The surface this binder covers is a patch where greasy and charged side chains sit side by side on the target's helices, bordered by loops that carry several aromatic rings. The target is a Peptidase M15B domain-containing protein from Bacteria, and the binder is a 70-residue chain built mostly of helices.

Target sequence: MAADLKPLVPEFRKKVEALIANCAKRGIEMRPNEALRDPWRQARLWRQSSAIQEIAVAVEKLQSEGAPYLAGILTAVGPQHGPHVTNSLPGFSWHQWGEACDCFWVVDGHAEWSTTKKINGQNGYQVYAAEAGQLGLDAGGLWSKFKDWPHVQFQTAASPRKLFSVAQIDAKMKERWGTTPPKD
Starting binder sequence: MKKSLALALKILIVLFYFYFGDKKVDEKEVKEFLDKSGVSEEVKKKFIEFYKNPSDETEESMKKFLKKFQ

The two are predicted to dock like this:
Amino acid sequence: MAADLKPLVPEFRKKVEALIANCAKRGIEMRPNEALRDPWRQARLWRQSSAIQEIAVAVEKLQSEGAPYLAGILTAVGPQHGPHVTNSLPGFSWHQWGEACDCFWVVDGHAEWSTTKKINGQNGYQVYAAEAGQLGLDAGGLWSKFKDWPHVQFQTAASPRKLFSVAQIDAKMKERWGTTPPKD
Amino acid sequence: MKKSLALALKILIVLFYFYFGDKKVDEKEVKEFLDKSGVSEEVKKKFIEFYKNPSDETEESMKKFLKKFQ
Repeated sequence: MAADLKPLVPEFRKKVEALIANCAKRGIEMRPNEALRDPWRQARLWRQSSAIQEIAVAVEKLQSEGAPYLAGILTAVGPQHGPHVTNSLPGFSWHQWGEACDCFWVVDGHAEWSTTKKINGQNGYQVYAAEAGQLGLDAGGLWSKFKDWPHVQFQTAASPRKLFSVAQIDAKMKERWGTTPPKD
Repeated sequence: MKKSLALALKILIVLFYFYFGDKKVDEKEVKEFLDKSGVSEEVKKKFIEFYKNPSDETEESMKKFLKKFQ
């Protein structure tokens, strides 16, 4: 099952579709796992491995820096449990902006997670990252630090925080997402 | 590592990602962040170890990614 690309920013969507097709021409099946991600889901993912003190600090910083909407979401999602899977607060990931996509490598109908294993002389994530770069996308597998091989994004700025203040992020997220969590 | 040191480091990491996002922060920005943080030299040292030793996150990043969607 592939994630829906339709909500992505149109120019980005076209490049992601081209990326997948270009990988397929090289015998590499890449499948979208997530594209647009709402800020309530982002908050749940962030909180699932966070201590109470970390959550309190994050909520206080969001409030004090002019992000009461996002602070409210982080509070409202309540307790979560799970492994650490993200460092991005709600609104601070390009996924909330329709400008990021995560794809995984499929081998014989199953997700392959190795970024070093070679099949027919190629690793799928290495091909994917290189093809993304050829299309002008920023590929997480090519980052010098904190690599994220499934991730591609439209902006070269690492996060919205590089382009927008905390208050600007809050306002744009409130405008885009409103007060009702999307259904999963 | 002492519990108080571990907690201080975790909080510093939360603040780091709050200000800089998930990726692509140069060493000058890190130094300025740490100088303004008010944390102990011991915590700064541990944070620098975290920042300077980008583990091969290849397989661990993939496991984390897959768990997000299972």

Binder helix 1 lies along the target's helices. Its Leu7, Ile11, Val14, Leu15 and Phe18 face target residues such as Gln53, Val57, Lys61 and Leu62. The loop after it reaches target Trp143, helix 3 sits near target Lys145 and Phe146, and helix 4 leans on target Trp113. Every structure and every binding outcome here is a computer estimate from predicted interfaces; nothing has been measured.

Problem: Binder Glu59 sits in helix 4. Does E59D weaken binding?
Solution: No, predicted binding looks unaffected, and the current lead stays as it is. Glu59 lies against target Trp113, while Asp59 only grazes Trp113 and Thr115. The acid is kept but its side chain is shorter, which probably explains the looser contact. Binder Val14 also picks up target Ala58.

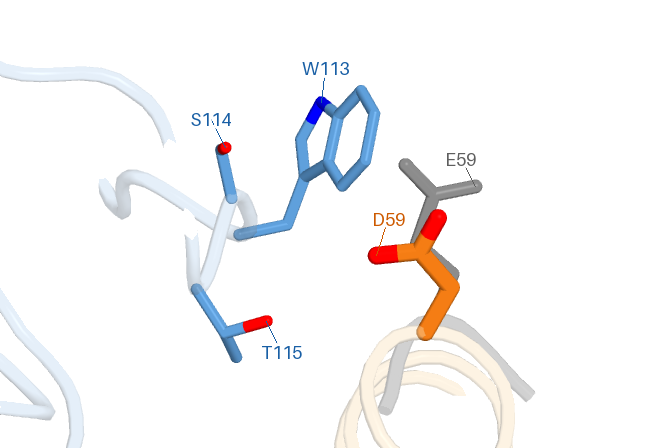
Close-up of E59D with target Trp113, Ser114 and Thr115; the old side chain is gray, the new one orange and the target's residues blue. Only one of the repeated predictions is pictured each time, with dashes for its possible hydrogen bonds; the text counts only contacts that most of the models share.

Problem: The next step pairs a helix 3 mutation with one in helix 4. Describe the predicted binding consequence of Y51E + E57D.
Solution: None. The current lead is kept. Tyr51 rests on target Lys145; Glu51 stays there, adds a salt bridge to that lysine and also reaches target Phe146. Opposite charges suit each other, but binder Pro54 loses its contact with Lys145, which may offset the gain. Residue 57 has only a marginal contact with target Lys147 before the change and none after.

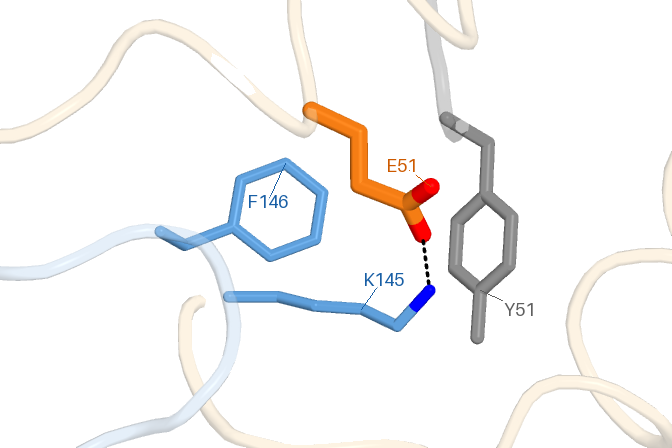
Close-up of Y51E with target Lys145 and Phe146.

Problem: Binder Phe18 is near the end of helix 1, and Lys64 is in helix 4. Would F18R + K64Q likely compromise the hold of the binder on the target?
Solution: Yes, very likely; the predicted loss is large, and the current lead stands. Phe18 nestles among target Lys61, Leu62, Glu65, Phe92 and Val166, whereas Lys64 has no lasting contact to lose. The variant's bound arrangement can't be predicted reliably, so its new contacts are unknown. A charged arginine is probably a poor substitute for a greasy ring beside Leu62, Phe92 and Val166, though the two mutations aren't tested apart.

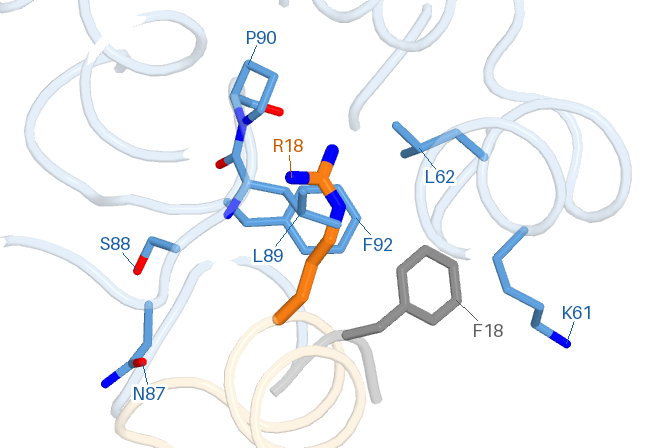
Close-up of F18R, laid onto the earlier design's pose, with target Lys61, Leu62, Asn87, Ser88, Leu89, Pro90 and Phe92.

Problem: Two neighbors at the end of helix 1 change together. Would the Y17W + F18V variant bind the target less well than the current lead?
Solution: Yes, less well, by prediction, so the lead doesn't change. Tyr17 touches target Asn87, and Phe18 fills the greasy site just described. Again the variant has no trustworthy predicted pose. Valine is nonpolar but much smaller than phenylalanine, so it may leave that site partly empty; the larger Trp17 could also contribute, and this step can't separate them.

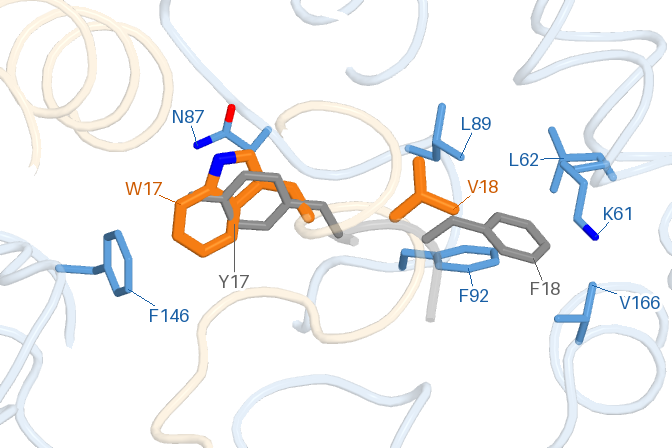
Close-up of F18V and Y17W, laid onto the earlier design's pose, with target Lys61, Leu62, Asn87, Leu89, Phe92, Phe146 and Val166.

Problem: Phe20 closes helix 1, and Glu59 is in helix 4. Is the interaction with the target likely to be reinforced by F20L + E59Q?
Solution: No, it is likely left as is, and so is the current lead. Phe20 makes only light contact with target Ser159 and Lys162, and Leu20 makes none that lasts. Gln59 gives up Trp113 for slight touches on Thr115 and Trp149. Elsewhere, binder Ser61 gains a hydrogen bond to the backbone of target His84, Phe65 reaches Leu45 and Leu66 reaches Asn33. These gains may balance the losses.

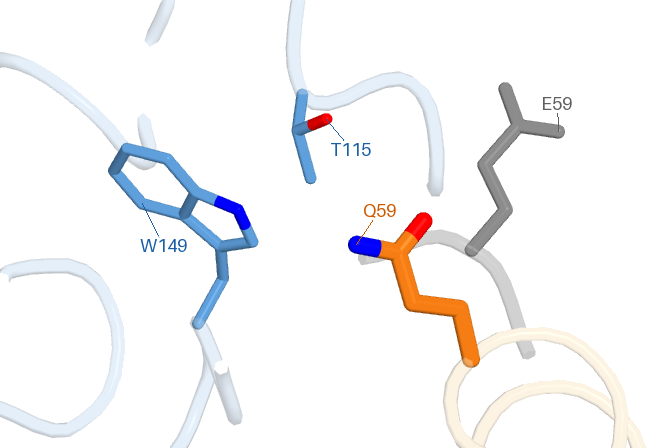
Close-up of E59Q, with the old binder laid onto the new pose, and target Thr115 and Trp149.

Problem: Residue 17 of helix 1 now changes alone. Does Y17F weaken binding?
Solution: No, it is predicted to strengthen it, and Y17F joins the current lead. Tyr17 rests on target Asn87; Phe17 keeps that contact and adds target Phe146. Removing the hydroxyl makes the ring less polar, which probably suits an aromatic neighbor.

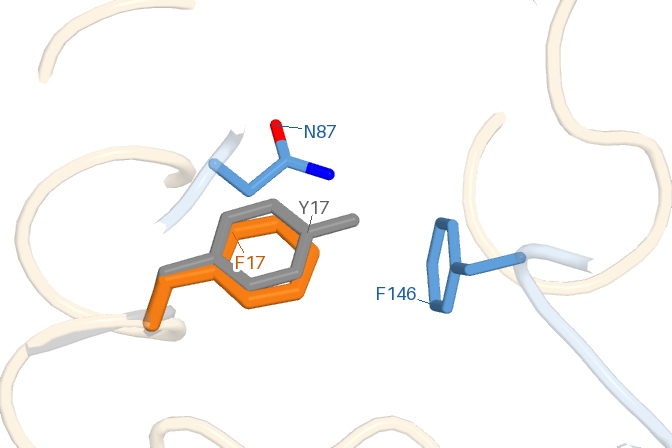
Close-up of Y17F with target Asn87 and Phe146.

Problem: Lys24 lies in the loop after helix 1, and Tyr51 in helix 3. Describe the predicted binding consequence of K24L + Y51F.
Solution: Decline. The current lead is retained. Lys24 loses a faint contact with target Thr156. Phe51 no longer rests on target Lys145, though its backbone forms a hydrogen bond to that residue. Binder Met62 also lets go of target Trp113 and Tyr125. The lost contacts fit the decline, but don't show which mutation is responsible.

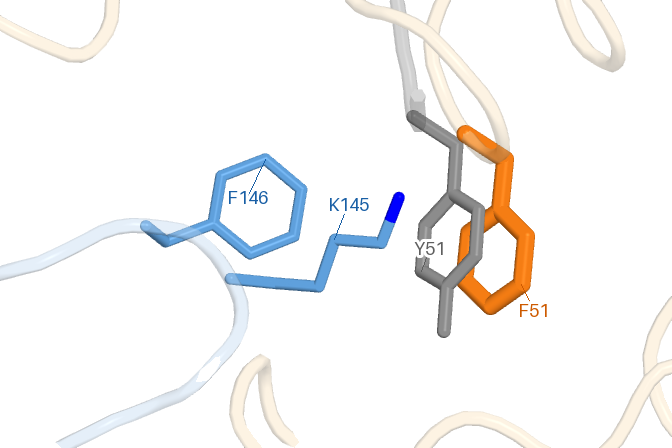
Close-up of Y51F with target Lys145 and Phe146.

Problem: Phe18 changes again, this time alongside Leu66 in helix 4. Would F18H + L66Y likely compromise the hold of the binder on the target?
Solution: Yes, the predicted hold is likely compromised, and the current lead stays. His18 gains a hydrogen bond to target Glu65 and touches Leu89 and Phe92, but loses Lys61, Leu62 and Val166, along with a backbone hydrogen bond to Arg161. Tyr66 keeps all of Leu66's contacts: Asn33, Phe104 and Trp113. Suspicion therefore falls on residue 18, where a more polar ring probably suits the greasy site less well.

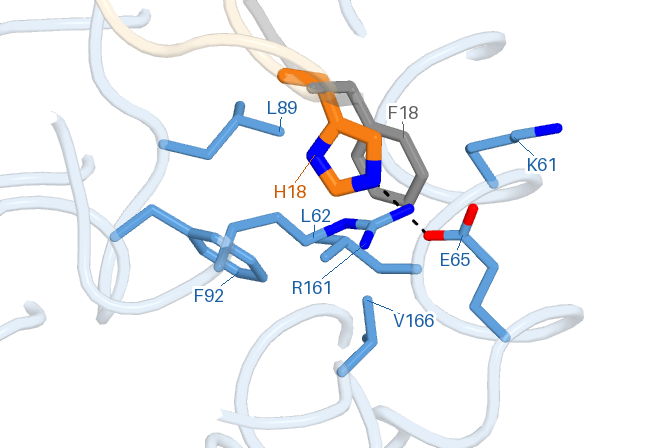
Close-up of F18H with target Lys61, Leu62, Glu65, Leu89, Phe92, Arg161 and Val166.

Problem: Lys23 is in the loop after helix 1, and Tyr51 in helix 3. Would the K23W + Y51W variant bind the target less well than the current lead?
Solution: No, it is predicted to bind better, and both mutations are carried forward. Lys23 lies on target Trp143 and Phe146; Trp23 keeps only Phe146. Trp51 trades its contact with Lys145 for one with Phe146, while its backbone bonds to Lys145. The binder shifts as a whole: Phe18 reaches target Leu89 and Lys24 reaches Trp143, but Phe17 loses Phe146 and Glu59 loses Trp113. Two aromatic rings against Phe146 are a plausible benefit, but the pair shares the credit for now.

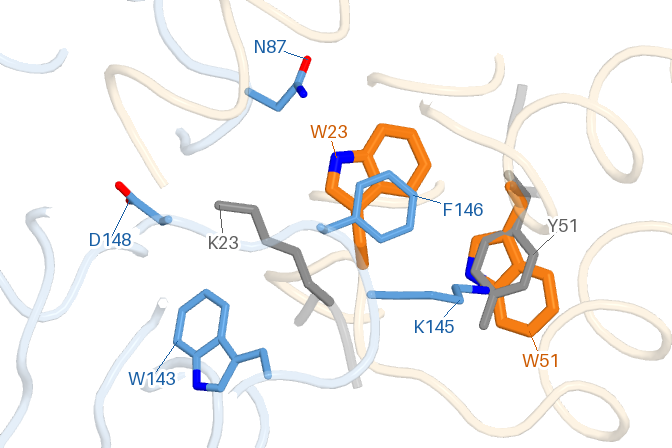
Close-up of K23W and Y51W with target Asn87, Trp143, Lys145, Phe146 and Asp148.

Problem: Residue 51 changes alone in the new lead. Is the interaction with the target likely to be reinforced by W51D?
Solution: No, it is likely undermined, so Trp51 stays in the current lead. Asp51 forms a salt bridge with target Lys145 but loses Phe146. Binder Asp22 gains a salt bridge with target Lys162, yet Phe18 loses Leu89. Charge pairing alone doesn't seem to repay the lost aromatic contact; the earlier Glu51, which came out level, touched Phe146 as well.

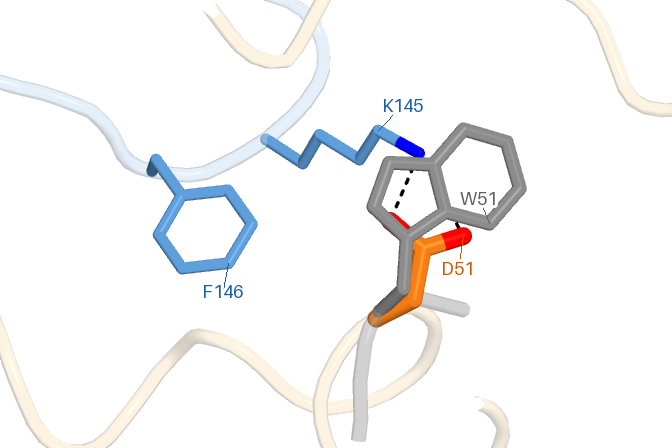
Close-up of W51D with target Lys145 and Phe146.

Problem: Val14 is in the middle of helix 1, and Gly21 in the loop that follows. Does V14F + G21Y weaken binding?
Solution: Yes, and the predicted drop is large; the current lead holds. Phe14 keeps target Trp46 and Ala58, gains Val57 and Leu89, and loses Glu54. Tyr21 settles on Arg161 and Lys162. Meanwhile Leu15 loses Val57, and Tyr19 loses its backbone hydrogen bond to Arg161. The added bulk may push the helix out of place, but either residue could be the cause.

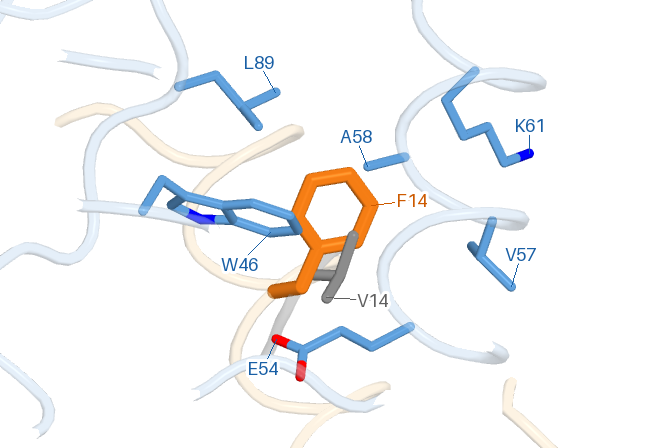
Close-up of V14F with target Trp46, Glu54, Val57, Ala58, Lys61 and Leu89.

Problem: Residue 51 returns to its original tyrosine while Trp23 remains. Describe the predicted binding consequence of W51Y.
Solution: None. The current lead keeps Trp51. Tyr51 retains both the backbone hydrogen bond to target Lys145 and the contact with Phe146, as another aromatic ring plausibly can. This variant is also instructive about the earlier pair: it carries K23W without Y51W and ranks level with the lead, so K23W probably accounts for most of that gain.

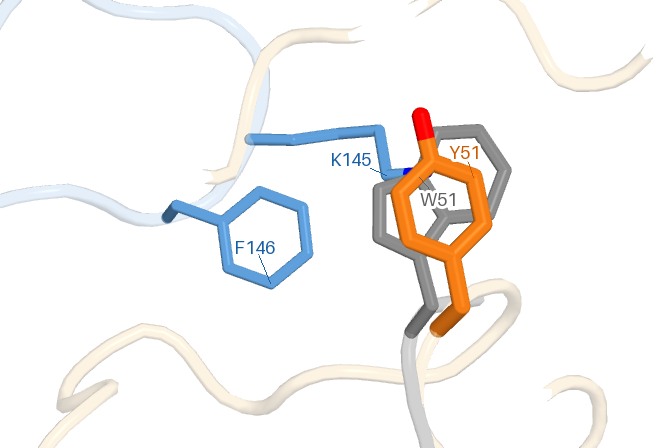
Close-up of W51Y with target Lys145 and Phe146.

Problem: Lys10 is in helix 1, and Lys52 in helix 3. Would K10A + K52N likely compromise the hold of the binder on the target?
Solution: Unlikely; the predicted hold tightens, and both mutations enter the current lead. Ala10 still rests on target Glu54, and Asn52 touches Lys145 as lightly as Lys52 did. The visible gains lie elsewhere, as the pose shifts: Asp22 bonds to target Ser159 and Lys162, and Glu59 hydrogen-bonds to His84. How the two mutations bring this about isn't clear from the contacts, nor is each one's share.

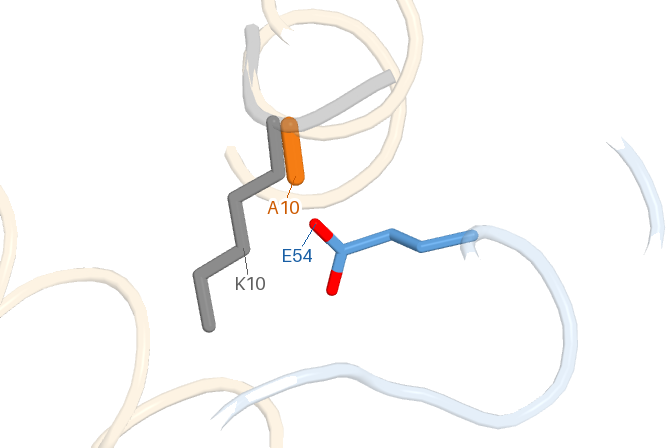
Close-up of K10A with target Glu54.

Problem: Ile13 is in helix 1, and Pro54 in the loop after helix 3. Would the I13V + P54K variant bind the target less well than the current lead?
Solution: Yes, less well, by prediction, and the lead is unchanged. Both new residues keep the old contacts, Val13 lightly with target Asn87 and Lys54 with Phe146. The losses are at a distance: Lys24's backbone hydrogen bond to Lys162 and Glu59's contacts with His84. A new positive charge near target Lys145 may be unfavorable, but the two mutations aren't separated.

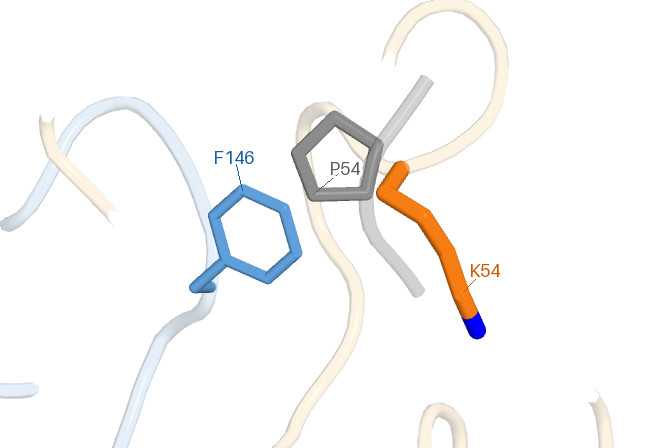
Close-up of P54K, with the old binder laid onto the new pose, and target Phe146.

Problem: Ile11 sits in the middle of helix 1's contact face. Is the interaction with the target likely to be reinforced by I11N?
Solution: No, it is likely undermined, and badly; the current lead keeps Ile11. Asn11 still touches target Val57 and even adds Gln53, so the local contacts don't explain the fall. A polar side chain is probably a poor match for Val57, and Asp22 also loses its bonds to Ser159 and Lys162.

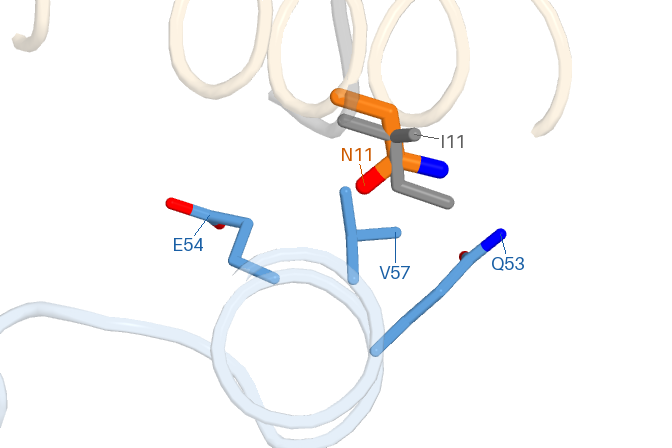
Close-up of I11N with target Gln53, Glu54 and Val57.

The last lead is the overall best, predicted to bind far better than the start. It carries K10A, Y17F, K23W, Y51W and K52N.

Final binder sequence: MKKSLALALAILIVLFFFYFGDWKVDEKEVKEFLDKSGVSEEVKKKFIEFWNNPSDETEESMKKFLKKFQ

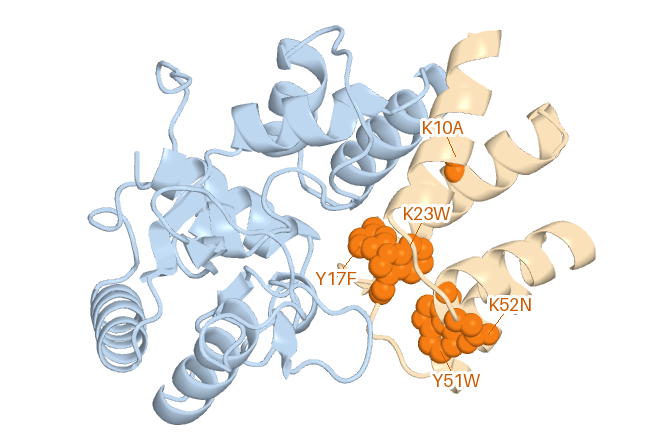
The whole final complex, with the target pale blue, the binder pale orange and the side chains that differ from the start shown as orange spheres.

Problem: What does this target want from a binder?
Solution: The predictions favor a nonpolar face on helix 1, with Leu7, Ile11, Val14, Leu15 and Phe18 against the target's helices. Ile11 should not become polar. Phe18 looks best left alone: arginine, valine and histidine all do worse there, though always with a partner mutation. Extra bulk at 14 and 21 together is also best avoided. Near target Phe146, aromatic side chains do well: Phe17 and Trp23 are favored, and Trp or Tyr serves equally at 51, where aspartate fails despite its salt bridge. Around this core, charged and polar partners help complete the final interface: Asp22 with Ser159 and Lys162, Glu59 with His84, and Lys63 with Glu54. Asp22's salt bridge also appears in variants that do worse, so such bonds seem to support the greasy core rather than replace it.